The target was a RelE/StbE family mRNA interferase from an Acidobacteriota bacterium, the toxin of a type II toxin-antitoxin system.

Target sequence: MEVRWLKRALANLEAEAEYISRDSHAAAQRVVLAIERAVQLLASHPAMGRPGRIEGTRELVVMRTPYIIPYRVREDKVEVLRVFHTEVAAKSVRQNEK

The binder was an 82-residue minibinder with this starting sequence: MSPEEELEAFVAYQKEFLKSVEKEEDKEERIEAYEIYLEGIKGEYKEYINKFEDKEDKKEFKSLYEKAKKDLKKKIKELEKQ

Computed backbone of the complex, before any changes:
């Protein structure tokens, strides 16, 4: 399935990467790669995210990061709508056993 | 969305995901997809469990969540042994 990044989602990603890179270029790179990997998996498995709060949308958790990716599936495309930073998701991710 | 619709959506959504991932031949990608999905329903459970007012709806949601969690963890373990 094809992935389409909306302008706002790309801007969100760029802003987060720039913000993180002020402290660590390596951390910014890891976050960008984690988000890109998660979206790549989403192209193969579009139902992998949970239902979103807005009807017709879904949300993808990015493992080991504080990010959630709102998206929607329209025809044969996954449209990435935003990149959200959330403190709740970040705390939950770090507390799990593995 | 009504409590009944929320519970039905949880089950239907899981079905849709499993249908997609069972076609995935890459073992590591399947494990990763299962792990991401599991984290998603954990967050969904935490957010919505206290929004149900009816005790029976809460029990049903908890039961559906715990079964999904158990089944997904079992699938991951089986893949890791191959």
């Amino acid at each position: 399935m094809e992935v389409r990044w909306l302008k706002r989602a790309l801007a969100n990603l760029e802003a987060e990467a720039e913000y993180i890179s002020r402290d660590s270029h390596a951390a910014a790179q890891r976050v960008v790669l984690a988000i890109e990997r998660a979206v790549q998996l989403l192209a193969s498995h579009p139902a992998m995210g949970r239902p979103g709060r807005i009807e017709g949308t879904r949300e993808l958790v990015v493992m080991r990061t504080p990010y959630i990716i709102p998206y929607r599936v329209r025809e044969d495309k996954v449209e990435v709508l935003r990149v959200f930073h959330t403190e709740v998701a970040a705390k939950s991710v770090r507390q799990n056993e593995k | 969305m009504s409590p009944e619709e929320e519970l039905e959506a949880f089950v239907a959504y899981q079905k849709e995901f499993l249908k997609s991932v069972e076609k995935e031949e890459d073992k590591e990608e399947r494990i990763e997809a299962y792990e991401i999905y599991l984290e998603g329903i954990k967050g969904e459970y935490k957010e919505y469990i206290n929004k149900f007012e009816d005790k029976e709806d809460k029990k049903e949601f908890k039961s559906l969540y715990e079964k999904a969690k158990k089944d997904l963890k079992k699938k991951i373990k089986e893949l890791e042994k191959q």

The site on the target ran from a helix bearing Arg37, Leu41 and Ser44, through a loop containing His45, Ala47, Met48 and Pro51, to a strand bearing Arg58 and Val61, with Met63 just beyond. The binder faced it with two helices and their connecting loop. All structures and binding outcomes described here were computed, not measured.

The first trial examined E44D, in the binder's second helix, and predicted binding was diminished. Glu44 had only grazed target Arg50 and Pro51, and the variant could not be placed reliably on the target. Aspartate keeps the charge but is one carbon shorter, so reach may have mattered. The starting sequence remained the working design.

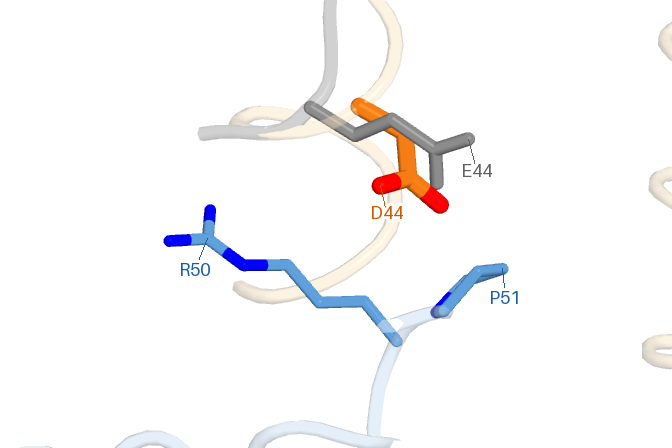
E44D is shown with target Arg50 and Pro51, with the old side chain in gray, the new in orange and target residues in blue. Dashes in these pictures mark polar contacts in a single prediction; the discussion ignores those that don't recur across predictions.

Carrying S20N, in the first helix, the binder was greatly impaired in predicted binding relative to the working design. Ser20 had hydrogen-bonded to target His45 and the backbone of Ser44. No dependable arrangement emerged for asparagine, which is also polar but was perhaps too large for that spacing.

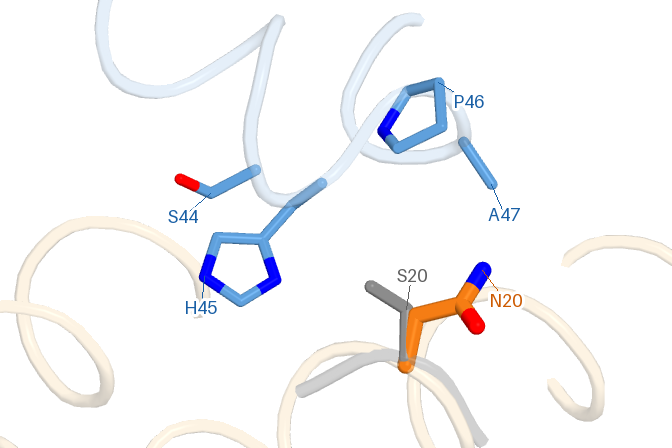
S20N is overlaid on the earlier design's pose, beside target Ser44, His45, Pro46 and Ala47.

The modelled consequence of F17R, also in the first helix, was weakened binding. Phe17 had rested against target Ala47 and Met48. The variant's contacts were uncertain, but a charged side chain would plausibly suit this nonpolar patch less well than an aromatic ring.

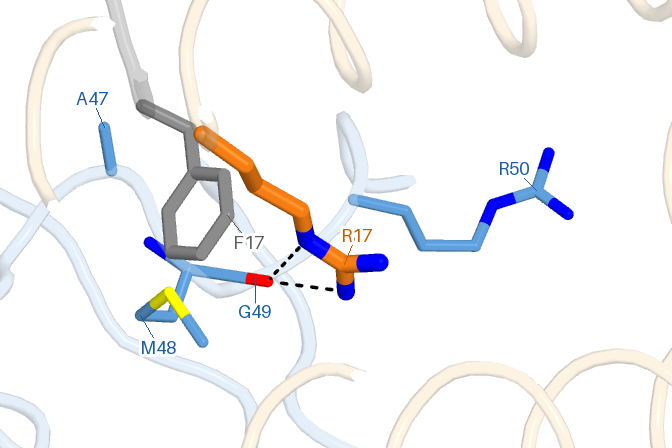
F17R is shown with target Ala47, Met48, Gly49 and Arg50.

Given E16Y, one position earlier, the binder was expected to bind far worse. Glu16 had lain against target Ala47, whereas the tyrosine variant found no convincing position. A rigid, bulky ring may have been harder to accommodate there than a flexible chain.

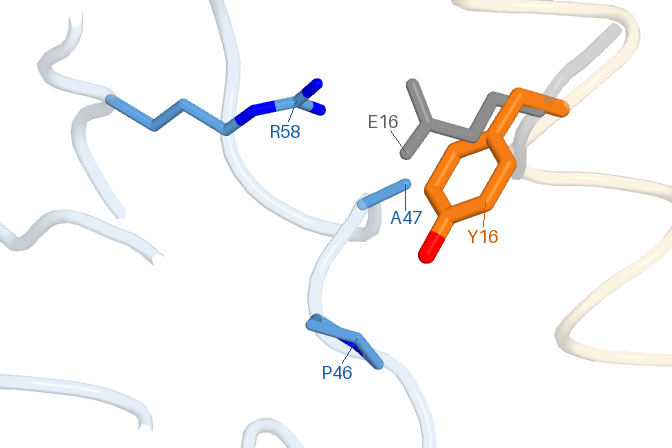
E16Y is overlaid on the earlier design's pose, near target Pro46, Ala47 and Arg58.

According to the model, Y13F in the first helix likely diminished binding sharply. Tyr13 had packed against target Pro51 and Arg58, and the variant's placement was unresolved. Because this mutation removes only a hydroxyl, the result suggested that a polar group mattered here.

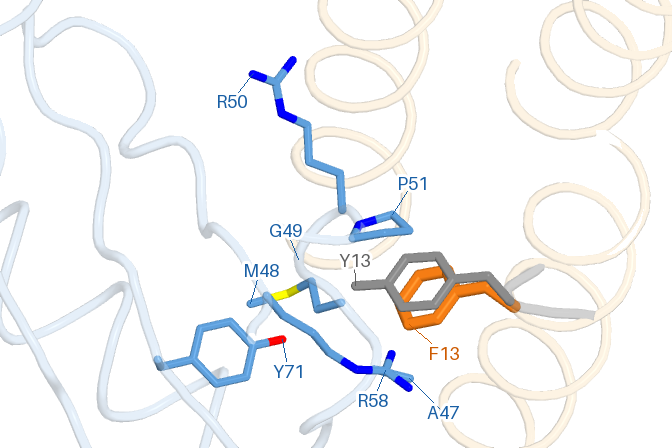
Y13F is overlaid on the earlier design's pose, among target residues including Ala47, Pro51, Arg58 and Tyr71.

When E32L was introduced in the second helix, predicted binding held about steady. Glu32 had formed a salt bridge with target Arg37 and leaned on Leu41, while leucine packed against both. Nonpolar contact may have compensated for the lost charge pair. The working design kept Glu32.

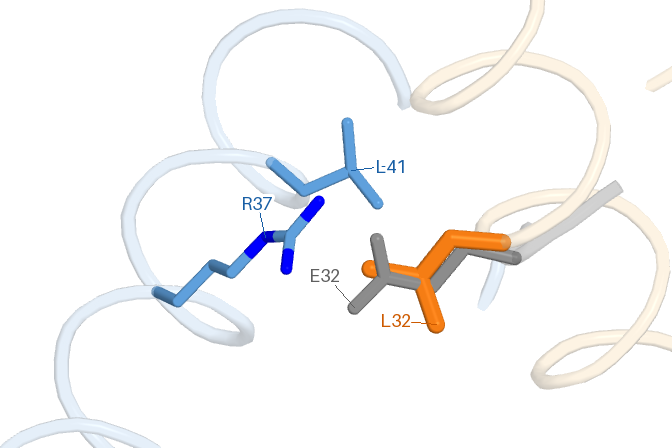
E32L is shown with target Arg37 and Leu41.

The next trial examined Y37L, in the same helix, and computed binding was greatly diminished. Binder Tyr37 had sat against target Met48, and the leucine variant yielded no trustworthy complex. Aromatic rings often pair well with methionine, and a smaller, branched side chain probably could not supply the same surface.

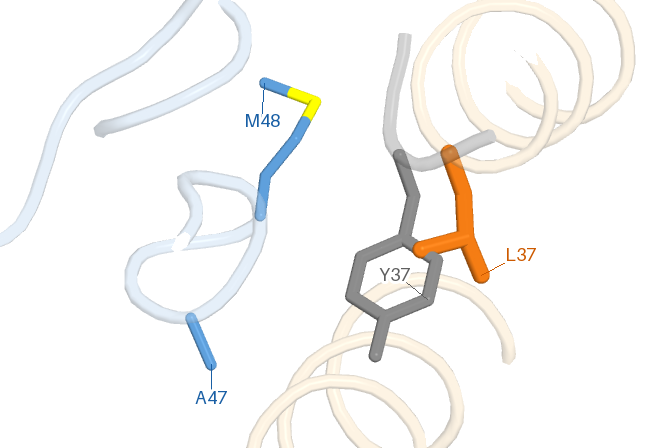
Y37L is shown with target Ala47 and Met48.

Carrying Y48K, farther along the second helix, the binder was improved in predicted binding. Tyr48 had only brushed target Arg53, and Lys48 made similarly faint contact with Pro51, so the contacts did not explain the gain. The mutation entered the working design.

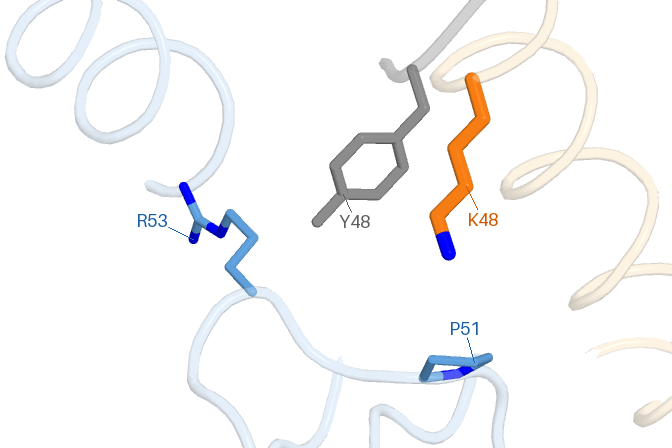
Y48K is shown with target Pro51 and Arg53.

The predicted consequence of G40D, in the middle of the second helix, was much weaker binding. Gly40 had lain just within reach of target Arg50 and Val61, and the variant could not be positioned with confidence. Although aspartate might have paired with the arginine, there was perhaps too little room for its side chain.

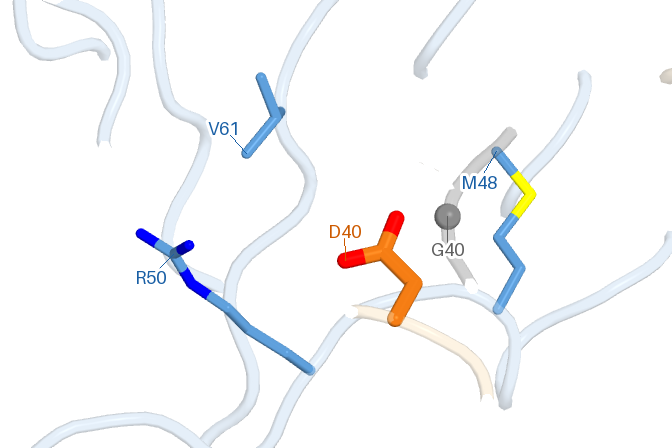
G40D is shown with target Met48, Arg50 and Val61.

Given A33R, also in the second helix, the binder was expected to bind much more poorly. Ala33 had made light contact with target His45 and Met48, while the arginine variant had no reliable placement. A long, charged side chain probably crowded the interface, a reminder that light contact need not mean spare room.

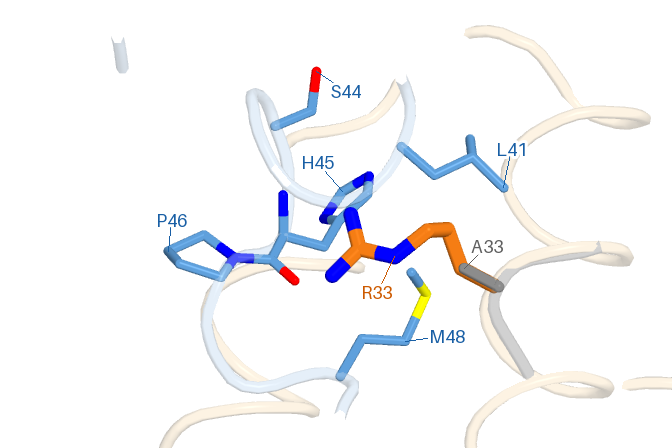
A33R is overlaid on the earlier design's pose, near target Leu41, Ser44, His45 and Met48.

By the model's account, V21Q near the end of the first helix likely reduced binding a great deal. Val21 had packed against target His45, and the new contacts could not be established. The longer glutamine may have fitted badly beside the histidine ring.

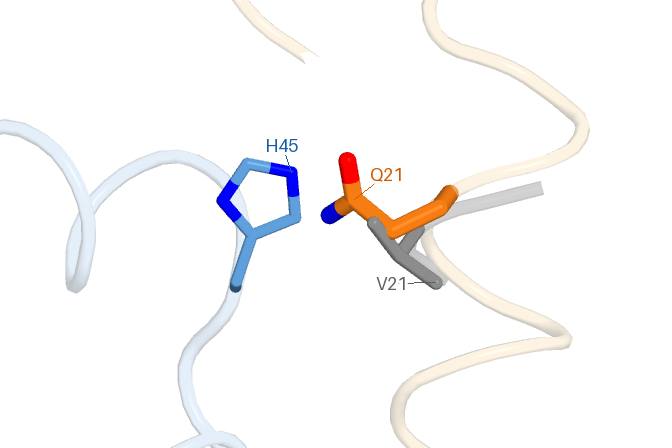
V21Q is shown with target His45.

Introducing Y13N in the first helix gave tighter predicted binding. In place of tyrosine's packing against target Pro51 and Arg58, Asn13 hydrogen-bonded to Arg58 and the backbone of Ala47. Binder Glu29 also gained a salt bridge with target Arg37. Taken with Y13F, this suggested that polarity counted for more than an aromatic ring, and an amide can both donate and accept hydrogen bonds. Y13N joined Y48K in the working design.

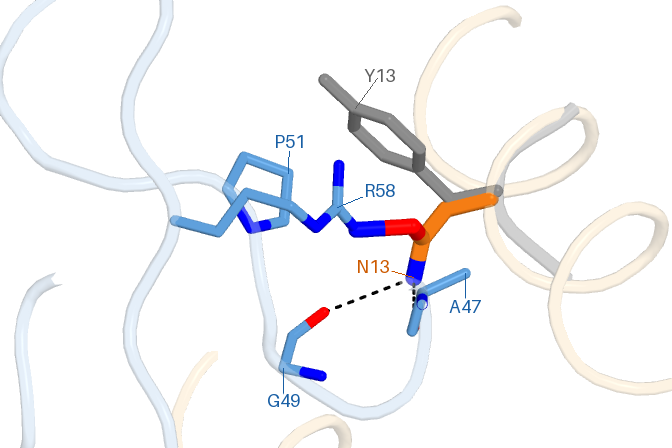
Y13N is shown with target Ala47, Gly49, Pro51 and Arg58.

The following trial examined E16K, a helical turn away, and modelled binding was enhanced. Both glutamate and lysine packed against target Ala47, so the contacts alone gave no reason. Lysine stays flexible, unlike the tyrosine tried earlier, and its positive charge may have altered the local electrostatics favorably. The mutation was carried forward.

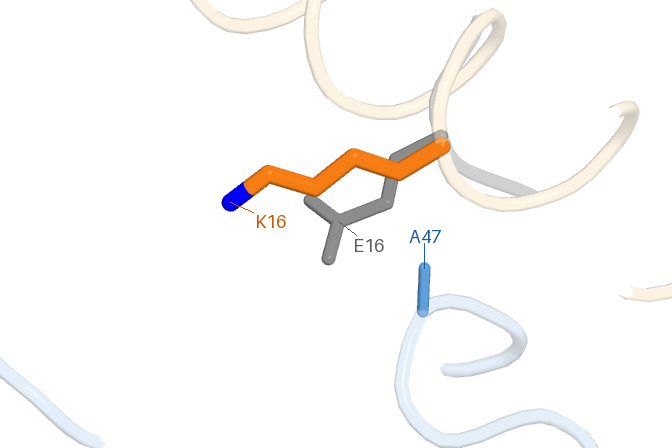
E16K is shown with target Ala47.

Carrying E29L, near the start of the second helix, the binder surpassed the working design in predicted binding. Old and new side chains both met target Leu41, but leucine presumably made the better partner for that nonpolar residue. A hydrogen bond from binder Glu24 to target His45, seen in the starting design, also reappeared. The working design took on E29L.

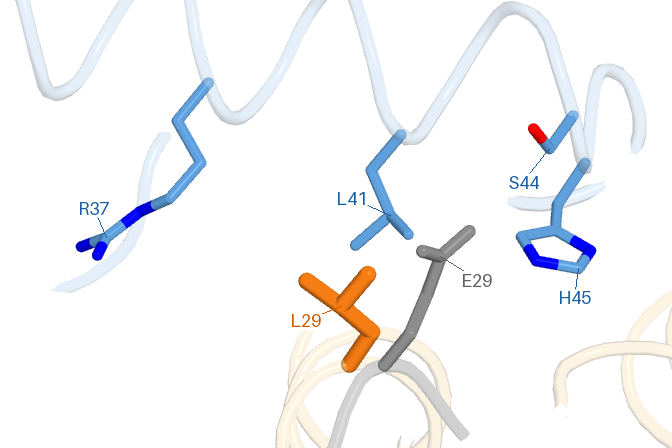
E29L is shown with target Arg37, Leu41, Ser44 and His45.

The computed consequence of K48L, in the second helix, was roughly preserved binding. Lys48 had skimmed target Pro51, and leucine made no lasting contact with the target. The positive charge therefore seemed dispensable, although the working design retained lysine.

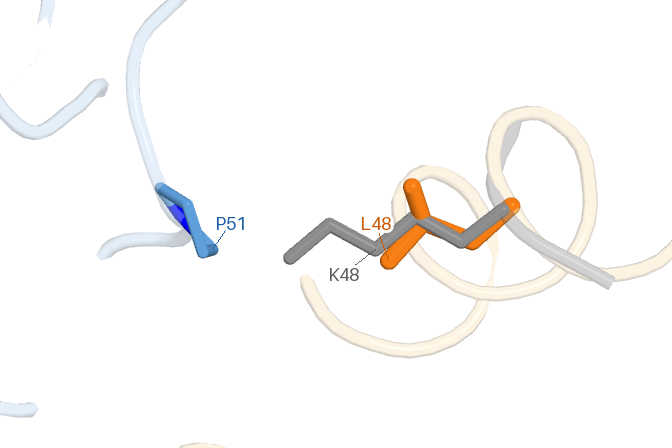
K48L is shown with target Pro51.

Given S20Q, in the first helix, the binder was predicted to bind far worse. Ser20 had hydrogen-bonded to target His45 and packed against it. Glutamine lost that bond, spread across target His45, Pro46 and Ala47, and hydrogen-bonded to the Ala47 backbone. In this comparison, binder Lys16 picked up packing against Ala47, while binder Phe17 lost its contact with His45. As with S20N, a larger side chain seemed to disturb a close fit, and the added contacts did not compensate. Serine stayed.

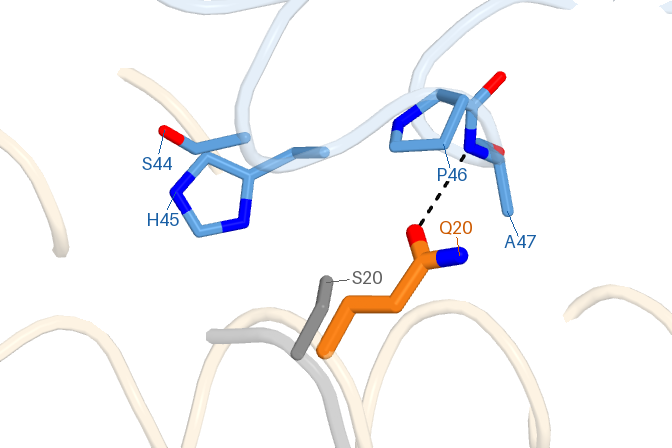
S20Q is overlaid on the earlier design's pose, beside target Ser44, His45, Pro46 and Ala47.

From what the model indicated, V21S at the neighboring position likely had little effect on binding. Valine's packing against target His45 dwindled to a light touch with serine. Since a small polar residue was tolerated where glutamine had not been, size appeared more important than hydrophobicity. The working design kept Val21.

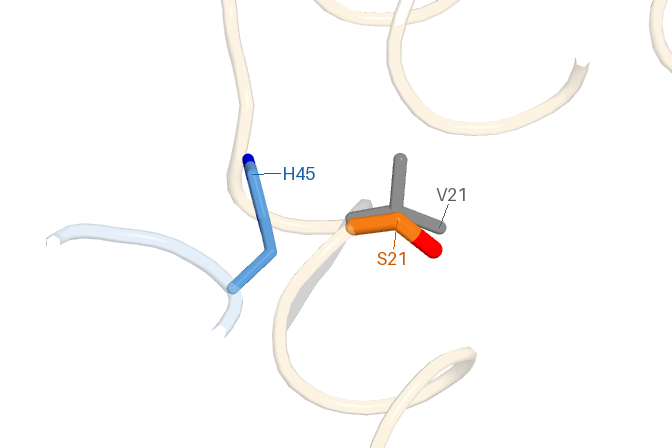
V21S is shown with target His45.

When K48E was introduced in the second helix, predicted binding stayed about level. Lysine's glancing contact with target Pro51 disappeared, and glutamate found no steady partner on the target. With positive, nonpolar and negative residues performing alike, the earlier gain from Y48K probably came from removing tyrosine. Lys48 was retained.

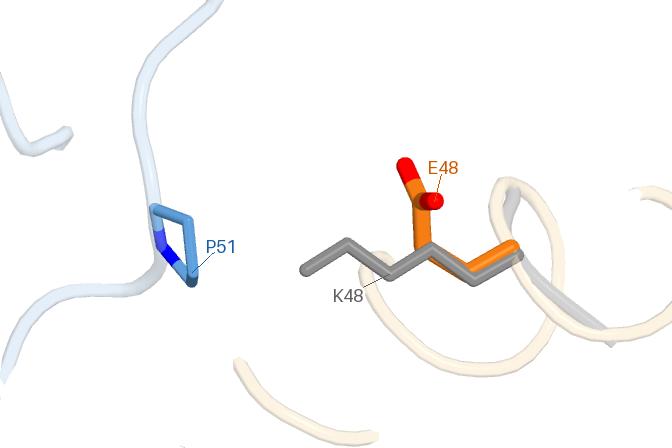
K48E is shown with target Pro51.

The best design overall carried Y13N, E16K, E29L and Y48K. Its predicted binding was far better than that of the starting design, and its interface was modelled with confidence.

Final sequence: MSPEEELEAFVANQKKFLKSVEKEEDKELRIEAYEIYLEGIKGEYKEKINKFEDKEDKKEFKSLYEKAKKDLKKKIKELEKQ

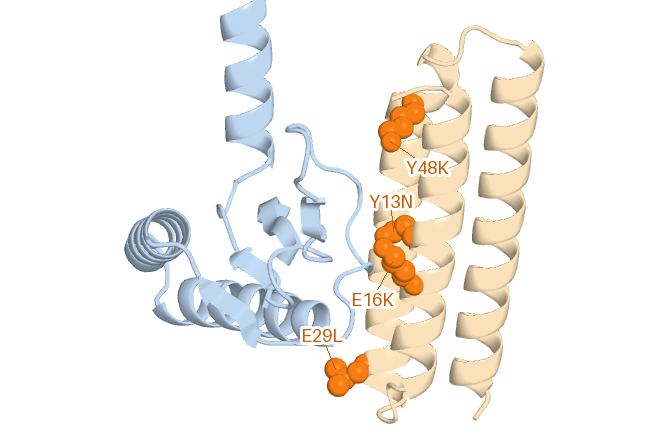
The whole final complex is shown with the target in pale blue, the binder in pale orange and the side chains that differ from the start as orange spheres.

Against this target, the predictions favored a nonpolar center around target Met48, covered by binder Phe17, Ile36 and Tyr37, with both aromatic rings kept. Beside target His45, they favored a small hydrogen-bonding serine at binder position 20 and a compact valine or serine at 21, with binder Glu24 adding a hydrogen bond. Position 13 did best with asparagine, which linked the target's Ala47 backbone and Arg58, and position 16 did best with lysine. Against the target helix, leucine was preferred at binder position 29, while 32 accepted either glutamate or leucine. Binder Glu39 covered target Val61 and Met63, although it was never varied, and neither were Glu24 and Ile36.

The predictions disfavored the larger replacements tried at binder Ser20, Val21, Ala33 and Gly40, along with phenylalanine at 13, tyrosine at 16 and shortening of Glu44. At the peripheral binder position 48, they favored replacing tyrosine and showed little preference about charge.